# Substitutions in a minibinder against a Gluconacetobacter protein

The target is a phage tail lysozyme domain-containing protein from Gluconacetobacter.

Target sequence: MGGIDPSDLKWRVVAPVLDRLGLGGAAAVNLLTGTALVESRAARLVQDGGGPALGVWQMEPATHDALWGMLEGAEHADLQTRMARMTCTDIPRVRQLIGNLRYGCAMARVKYFFDPAPVPAAKDAVRICAYWKRVYNSALGAGVVDSVHIAAFTTAIRA

Starting binder sequence: MSSARYVLYWSSEEKSFALYDNETEEITRITREQAIAFYAKYGDDAELVSVKALDGESSEKIESLRRER

This is the structural model for those sequences.
Amino acid sequence: MGGIDPSDLKWRVVAPVLDRLGLGGAAAVNLLTGTALVESRAARLVQDGGGPALGVWQMEPATHDALWGMLEGAEHADLQTRMARMTCTDIPRVRQLIGNLRYGCAMARVKYFFDPAPVPAAKDAVRICAYWKRVYNSALGAGVVDSVHIAAFTTAIRA
Amino acid sequence: MSSARYVLYWSSEEKSFALYDNETEEITRITREQAIAFYAKYGDDAELVSVKALDGESSEKIESLRRER
């Protein structure tokens, strides 16, 4: 019926993961919690219709691989190490997007990390939703900034 | 629904990026720093694609790989 409880997702997964990465704060926590709600209702581990997106944050393998490529610079060594420590060694990292919630959250956060604009104010559901659409879902994604999608970010803020 | 103007390629074997521009039909090898800056500025209008290798690939061959992903 429903997915992971938004309060559990926010406080047991998202906030601790982002803190461990050094990329936390209330705005980022609300953004990442809301991203899971809008992308999969925090309930889907693979994309509907056989598409390539994986996990609660619905990241595509091509995106995953490119983000690791972007992280290879020495200036990102600390973040790269923190990301690697969230993986296990017995399955490919990209497959871990499906069931390793800490890693899925961390990879989604890294996608936002490479955008230079700051995350909008923590309680501004409309601006956070627009930020998700521009950076995470992009022009090619099926999402839109409307009342339904904004409500997911309102839920994340209130959770 | 419009298609993206750009394709940003990551090559896992070469550990390098390339940028394809659908309007000019040109592909250019770019540095990691350039790929990050490009993605930050134009990421909303760029499709990300992962391939094994770009070395020796023509623009036409690289586009074929993109369509097959």

All structures and binding changes described here are computational predictions, not experimental observations.

## Step 1: L48I

With L48I, predicted binding improves over the starting design. In binder strand 4, Leu48 rests against target Thr63, whereas Ile48 reaches both Thr63 and Ala62. Binder Phe17 also gains a contact with target Ala66. Isoleucine branches close to the backbone, which suits a strand and may fit this target helix more closely. The variant becomes the template, the best design so far, on which subsequent substitutions are made.

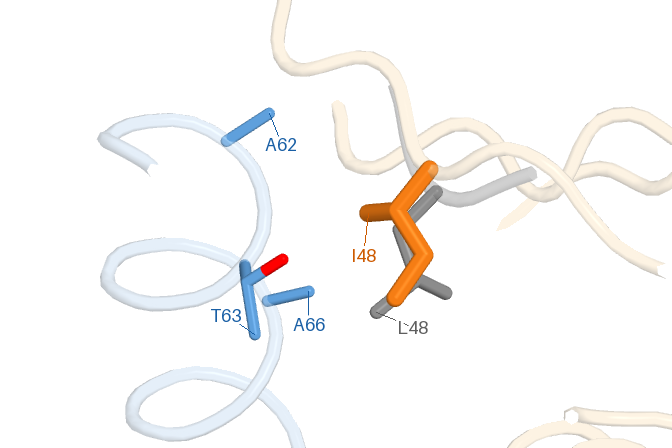
L48I beside target Ala62, Thr63 and Ala66, with the old side chain in gray, the new one in orange and target residues in blue. In every panel, a dashed line is a polar contact in that particular model; the text goes by what most predictions agree on, which may be fewer bonds.

## Step 2: A40Q+E47S

Variant A40Q+E47S, modelled against the target, shows a large loss in affinity. In the template, Ala40 of helix 1 sits against target Pro116, and Glu47 of strand 4 grazes target Leu140. The variant cannot be placed reliably on the target. Glutamine may be too bulky beside the proline, but the effects of the two substitutions cannot be separated. Neither is kept.

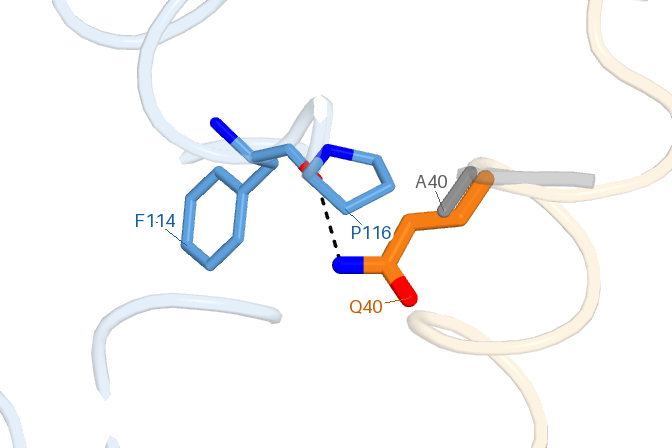
A40Q with target Phe114 and Pro116.

## Step 3: R32K

What R32K produces is much weaker predicted binding. Arg32, in binder helix 1, lies along target Met70, Glu72 and Gly73 and forms a salt bridge with Glu75. No dependable binding mode emerges with lysine. Positive charge alone therefore seems insufficient, and arginine's reach and flat, hydrogen-bonding guanidinium group probably matter. The template retains Arg32.

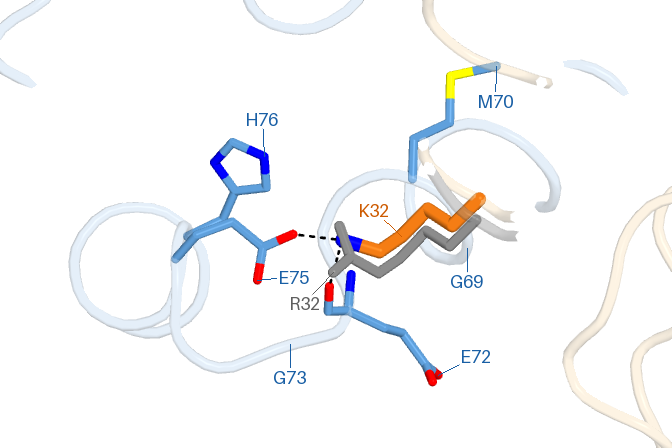
R32K with target Gly69, Met70, Glu72, Gly73, Glu75 and His76.

## Step 4: L8M+F17I

With L8M+F17I, computed binding weakens sharply. Phe17 of binder strand 2 covers target Ala66, Gly69 and Met70, while Leu8 of strand 1 only brushes that methionine. The variant's placement is uncertain. Isoleucine may fail to cover the flat surface that alanine and glycine offer an aromatic ring, although L8M could also contribute. The pair is dropped.

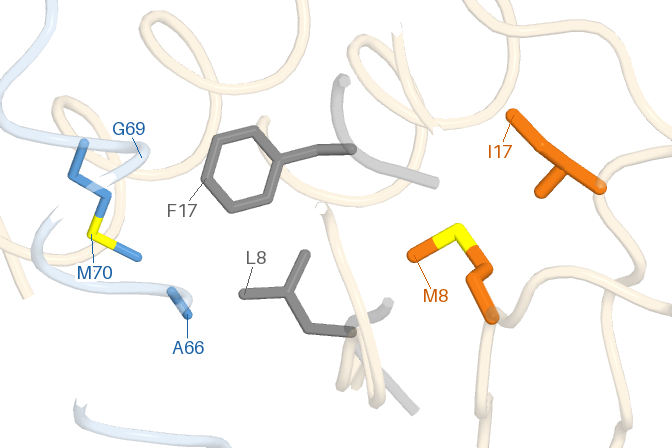
L8M+F17I laid onto the earlier design's pose, with target Ala66, Gly69 and Met70.

## Step 5: I48T

Variant I48T, assessed against the target, shows a large predicted loss in affinity. Binder Ile48 contacts target Ala62 and Thr63, and the threonine variant has no well-defined position on the target. Threonine preserves the branching but is smaller and more polar, suggesting that this site also needs nonpolar bulk. Ile48 stays.

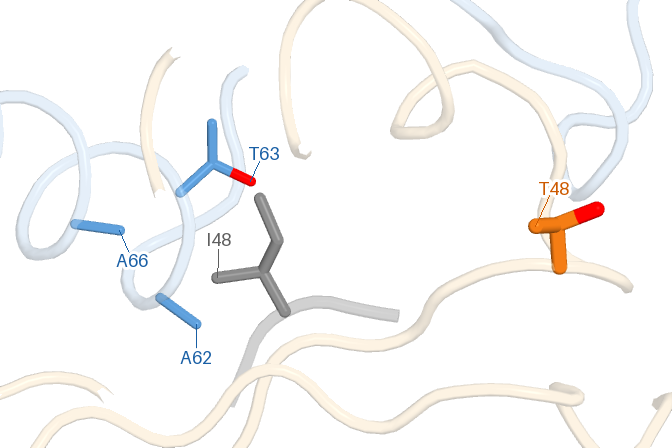
I48T laid onto the earlier design's pose, with target Ala62, Thr63 and Ala66.

## Step 6: R32N

What R32N yields in the model is far weaker binding. Asparagine is neutral and much shorter than arginine, so it cannot form the salt bridge to target Glu75 and is unlikely to span target Met70, Glu72 and Gly73. As with lysine, no trustworthy complex is obtained, and the template is unchanged.

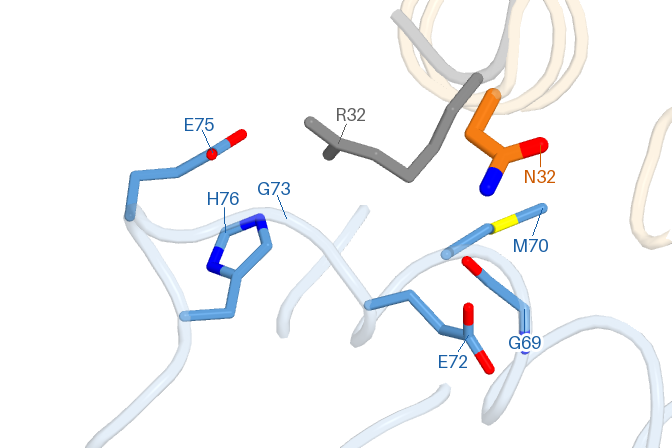
R32N laid onto the earlier design's pose, with target Gly69, Met70, Glu72, Gly73, Glu75 and His76.

## Step 7: V49A

With V49A, binding is predicted to weaken. Val49, in binder strand 4, makes only marginal contact with target Ala62. The variant sits differently on the target, with Ala49 just reaching target Ser147. So small an original contact hardly explains the shift; valine may instead support the strand that presents binder Ile48. Val49 is retained.

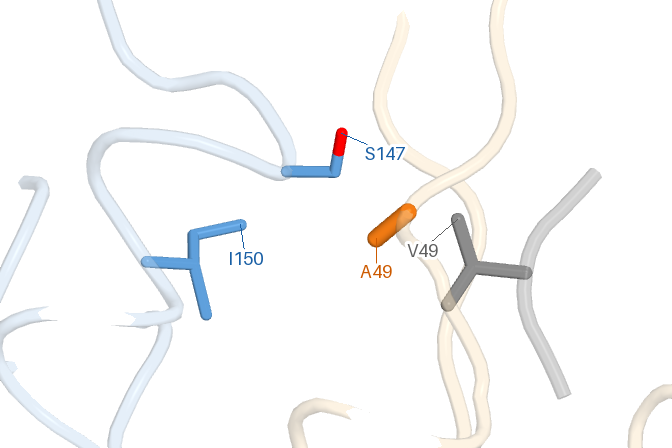
V49A with the old binder laid onto the new pose, beside target Ser147 and Ile150.

## Step 8: I36K+S50E

Variant I36K+S50E shows a loss in computed affinity for the target. In binder helix 1, Lys36 keeps the contacts that isoleucine makes with target Met70 and Phe114, and adds a salt bridge to Glu75 and a hydrogen bond to His76. In strand 4, Ser50 touches target Ala62 and hydrogen-bonds to Asp65, whereas Glu50 makes no persistent contact.

Elsewhere, binder Trp10 gains a hydrogen bond to the target Asp65 backbone and binder Ala46 meets target Ser138, but binder Ile48 loses target Ala62. Repulsion between the new glutamate and target Asp65, or the cost of partly burying lysine, may outweigh the added bonds. Neither substitution is carried forward.

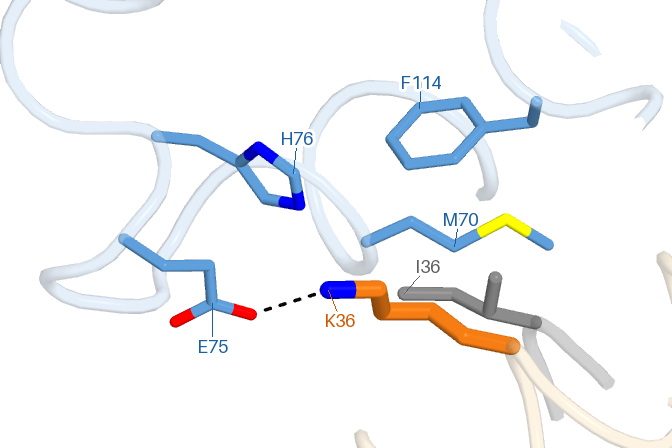
I36K with target Met70, Glu75, His76 and Phe114.

## Step 9: S2K

What S2K produces is tighter predicted binding. Ser2, in the binder's N-terminal loop, has no lasting contact with the target, while the longer Lys2 lightly touches target Ala139 and Leu140. The added reach may help, though such faint contacts do not fully explain the gain. The template now carries S2K+L48I.

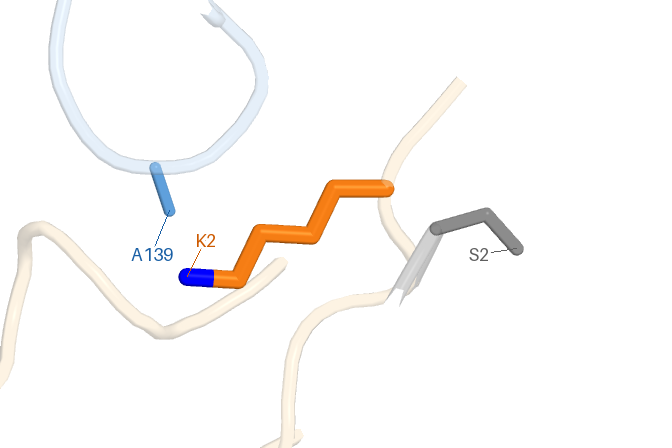
S2K with target Ala139.

## Step 10: Y39H

With Y39H, modelled binding weakens. Both tyrosine and histidine at this position in binder helix 1 lie against target Met70, so no lost partner accounts for the result. The smaller, more polar imidazole may be a poorer match for the methionine side chain. The template keeps Tyr39.

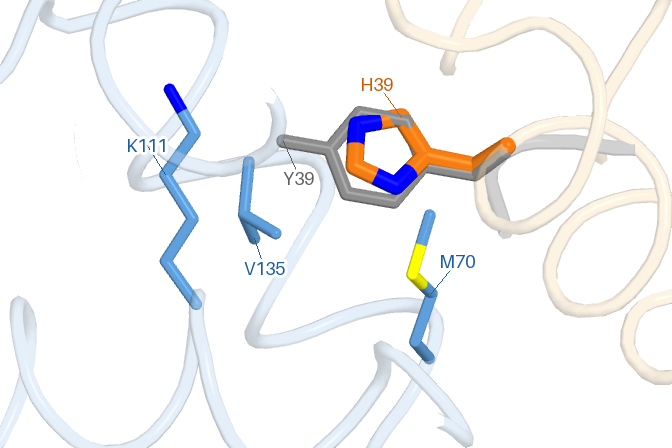
Y39H with target Met70, Lys111 and Val135.

## Step 11: F17L

Variant F17L, modelled against the target, suffers a large loss in affinity. Binder Phe17 lies over target Gly69 and Met70 in the current template, and the leucine variant finds no convincing orientation. This single substitution suggests that hydrophobicity is not enough and that the broad aromatic face matters, consistent with step 4. Phe17 stays.

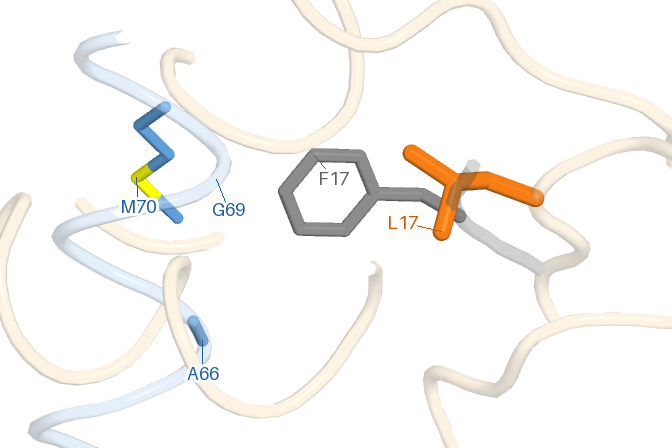
F17L laid onto the earlier design's pose, with target Ala66, Gly69 and Met70.

## Step 12: V49L

What V49L brings is much weaker computed binding. Binder Val49 only skims target Ala62, and the variant's contacts cannot be assigned with confidence. Since alanine and leucine both do worse, valine's shape and preference for strands may matter more than its direct contact. The substitution is not kept.

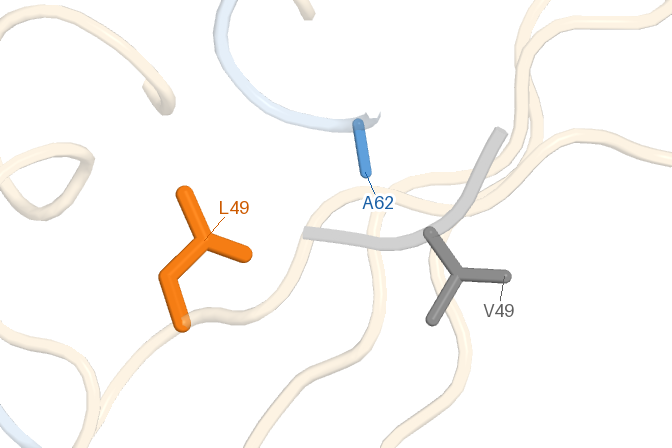
V49L laid onto the earlier design's pose, with target Ala62.

## Step 13: A46F

With A46F, predicted binding falls steeply. Ala46, in binder strand 4, has no stable target partner, and Phe46 achieves only a glancing contact with target Leu140. Meanwhile, binder Asp44 loses its contact with target Ser138. The large ring may disturb the neighboring binder loop while adding little to the interface. Ala46 remains in the template.

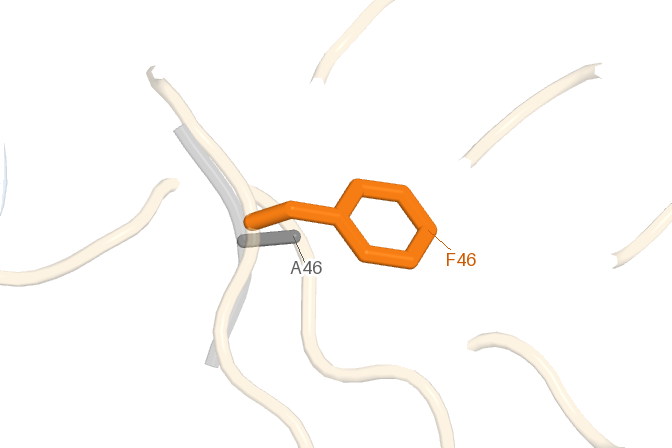
A46F, with no target residue close enough to be drawn.

## Step 14: I36L

Variant I36L, evaluated against the target, shows a large drop in predicted affinity. Binder Ile36 sits against the nonpolar side chains of target Met70 and Phe114; with leucine, the arrangement of the complex is unresolved. The two residues are isomers of similar hydrophobicity, so the position of the branch probably determines the fit. Ile36 is retained.

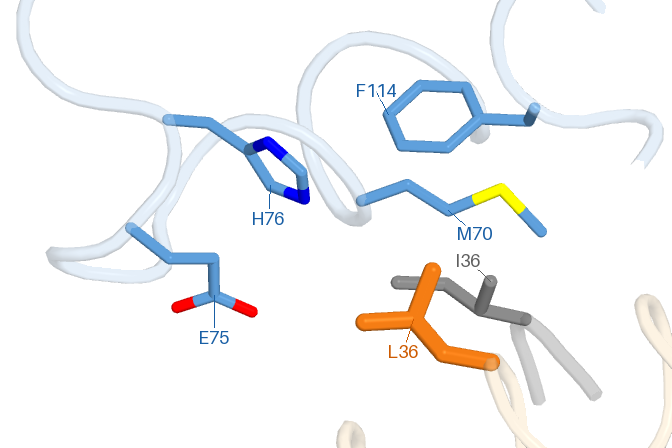
I36L with target Met70, Glu75, His76 and Phe114.

## Step 15: W10H+L19V

What W10H+L19V produces is much tighter predicted binding. In binder strand 1, Trp10 contacts target Asp65, Ala66 and Gly69, and the smaller His10 keeps Asp65 and Ala66. Position 19, in strand 2, makes no sustained target contact as either leucine or valine.

Binder Arg32 gains a contact with target Gly69 and a hydrogen bond to the Met70 backbone. Binder Asp44 now meets target Arg134, while binder Ser50 loses its hydrogen bond to target Asp65. A smaller ring, altered packing within the binder, or both may let the interface settle differently, so neither substitution can be credited alone. Both enter the template.

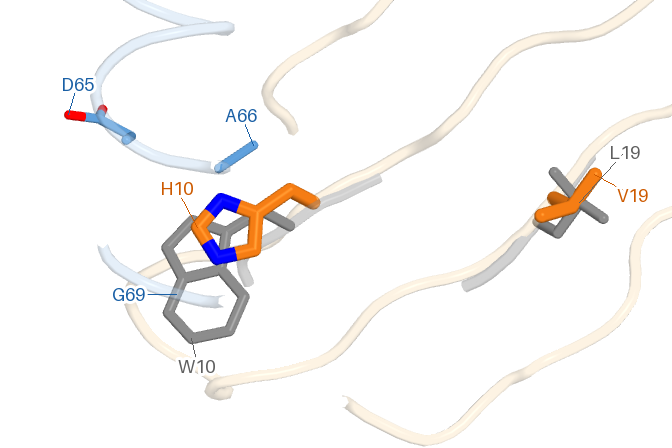
W10H+L19V with target Asp65, Ala66 and Gly69.

## Step 16: H10Y

With H10Y, computed binding holds about steady. Binder Tyr10 keeps histidine's contacts with target Asp65 and Ala66 and extends to Gly69, and binder Asp44 gains a packing contact with target Ala139. The additional contacts bring no clear benefit, and the position appears to accept either ring. His10 remains in the template.

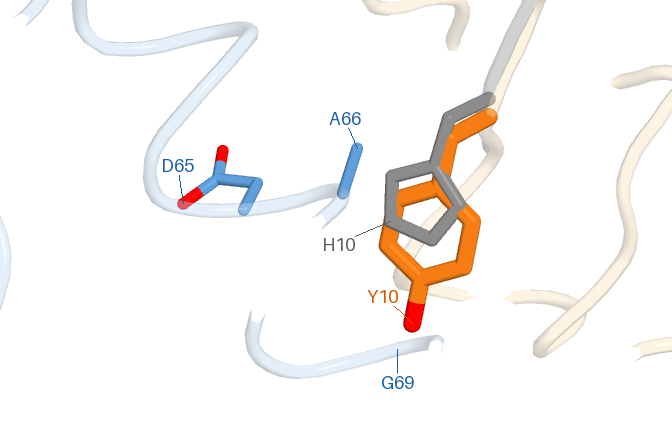
H10Y with target Asp65, Ala66 and Gly69.

## Step 17: S50P

Variant S50P, modelled against the target, shows a large loss in affinity. Binder Ser50 now only grazes target Ala62 and Asp65, whereas Pro50 rests more firmly on Ala62 alone. Proline removes the hydroxyl and the backbone amide hydrogen and restricts the chain, so it may distort strand 4 near binder Ile48. It is not adopted.

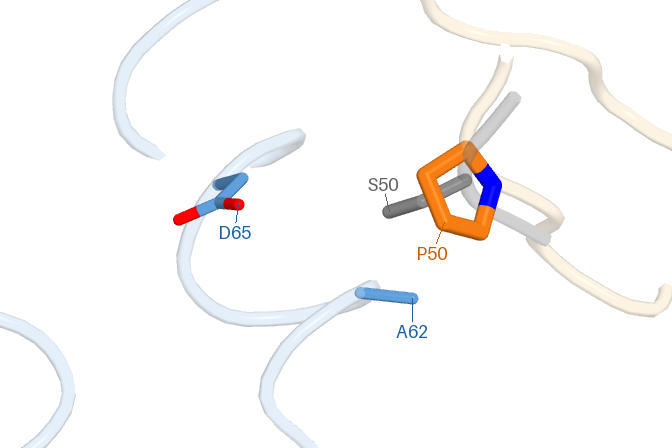
S50P with target Ala62 and Asp65.

## Final design: S2K+W10H+L19V+L48I

The best design is the template from step 15. It is predicted to bind far better than the starting design, and its interface is modelled with confidence.

Final binder sequence: MKSARYVLYHSSEEKSFAVYDNETEEITRITREQAIAFYAKYGDDAEIVSVKALDGESSEKIESLRRER

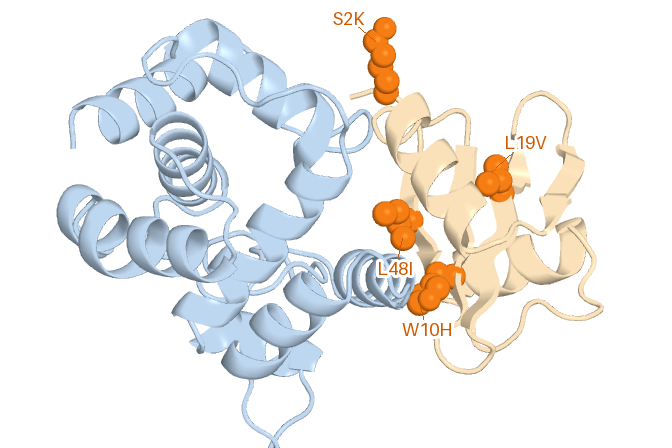
The whole final complex, with the target in pale blue, the binder in pale orange and side chains that differ from the start as orange spheres.

The predictions favor a binder that surrounds target Met70 with closely fitting side chains. These are an aromatic Phe17, which also covers target Ala66 and Gly69; Ile36 and Tyr39, which also meet target Phe114; and Arg32, which bonds to the methionine's backbone and pairs with target Glu75. Along the same target helix, Ala62 and Thr63 favor isoleucine at binder position 48, while Asp65 and Ala66 accept histidine or tyrosine at binder position 10, both tested alongside Val19.

At the periphery, binder Met1, Ala4 and Glu47 contact target Leu140, and lysine is preferred to serine at nearby binder position 2. Binder Ala40 meets target Pro116, and binder Asp44 touches target Arg134 and forms a backbone-to-backbone hydrogen bond with target Ala139.

The predictions disfavor even conservative replacements in the binder's central contacts: leucine at 17, lysine at 32, leucine at 36 and histidine at 39. They also argue against short polar residues at 32 or 48, and against changes that may disturb strand 4, namely phenylalanine at 46, alanine or leucine at 49, and proline at 50.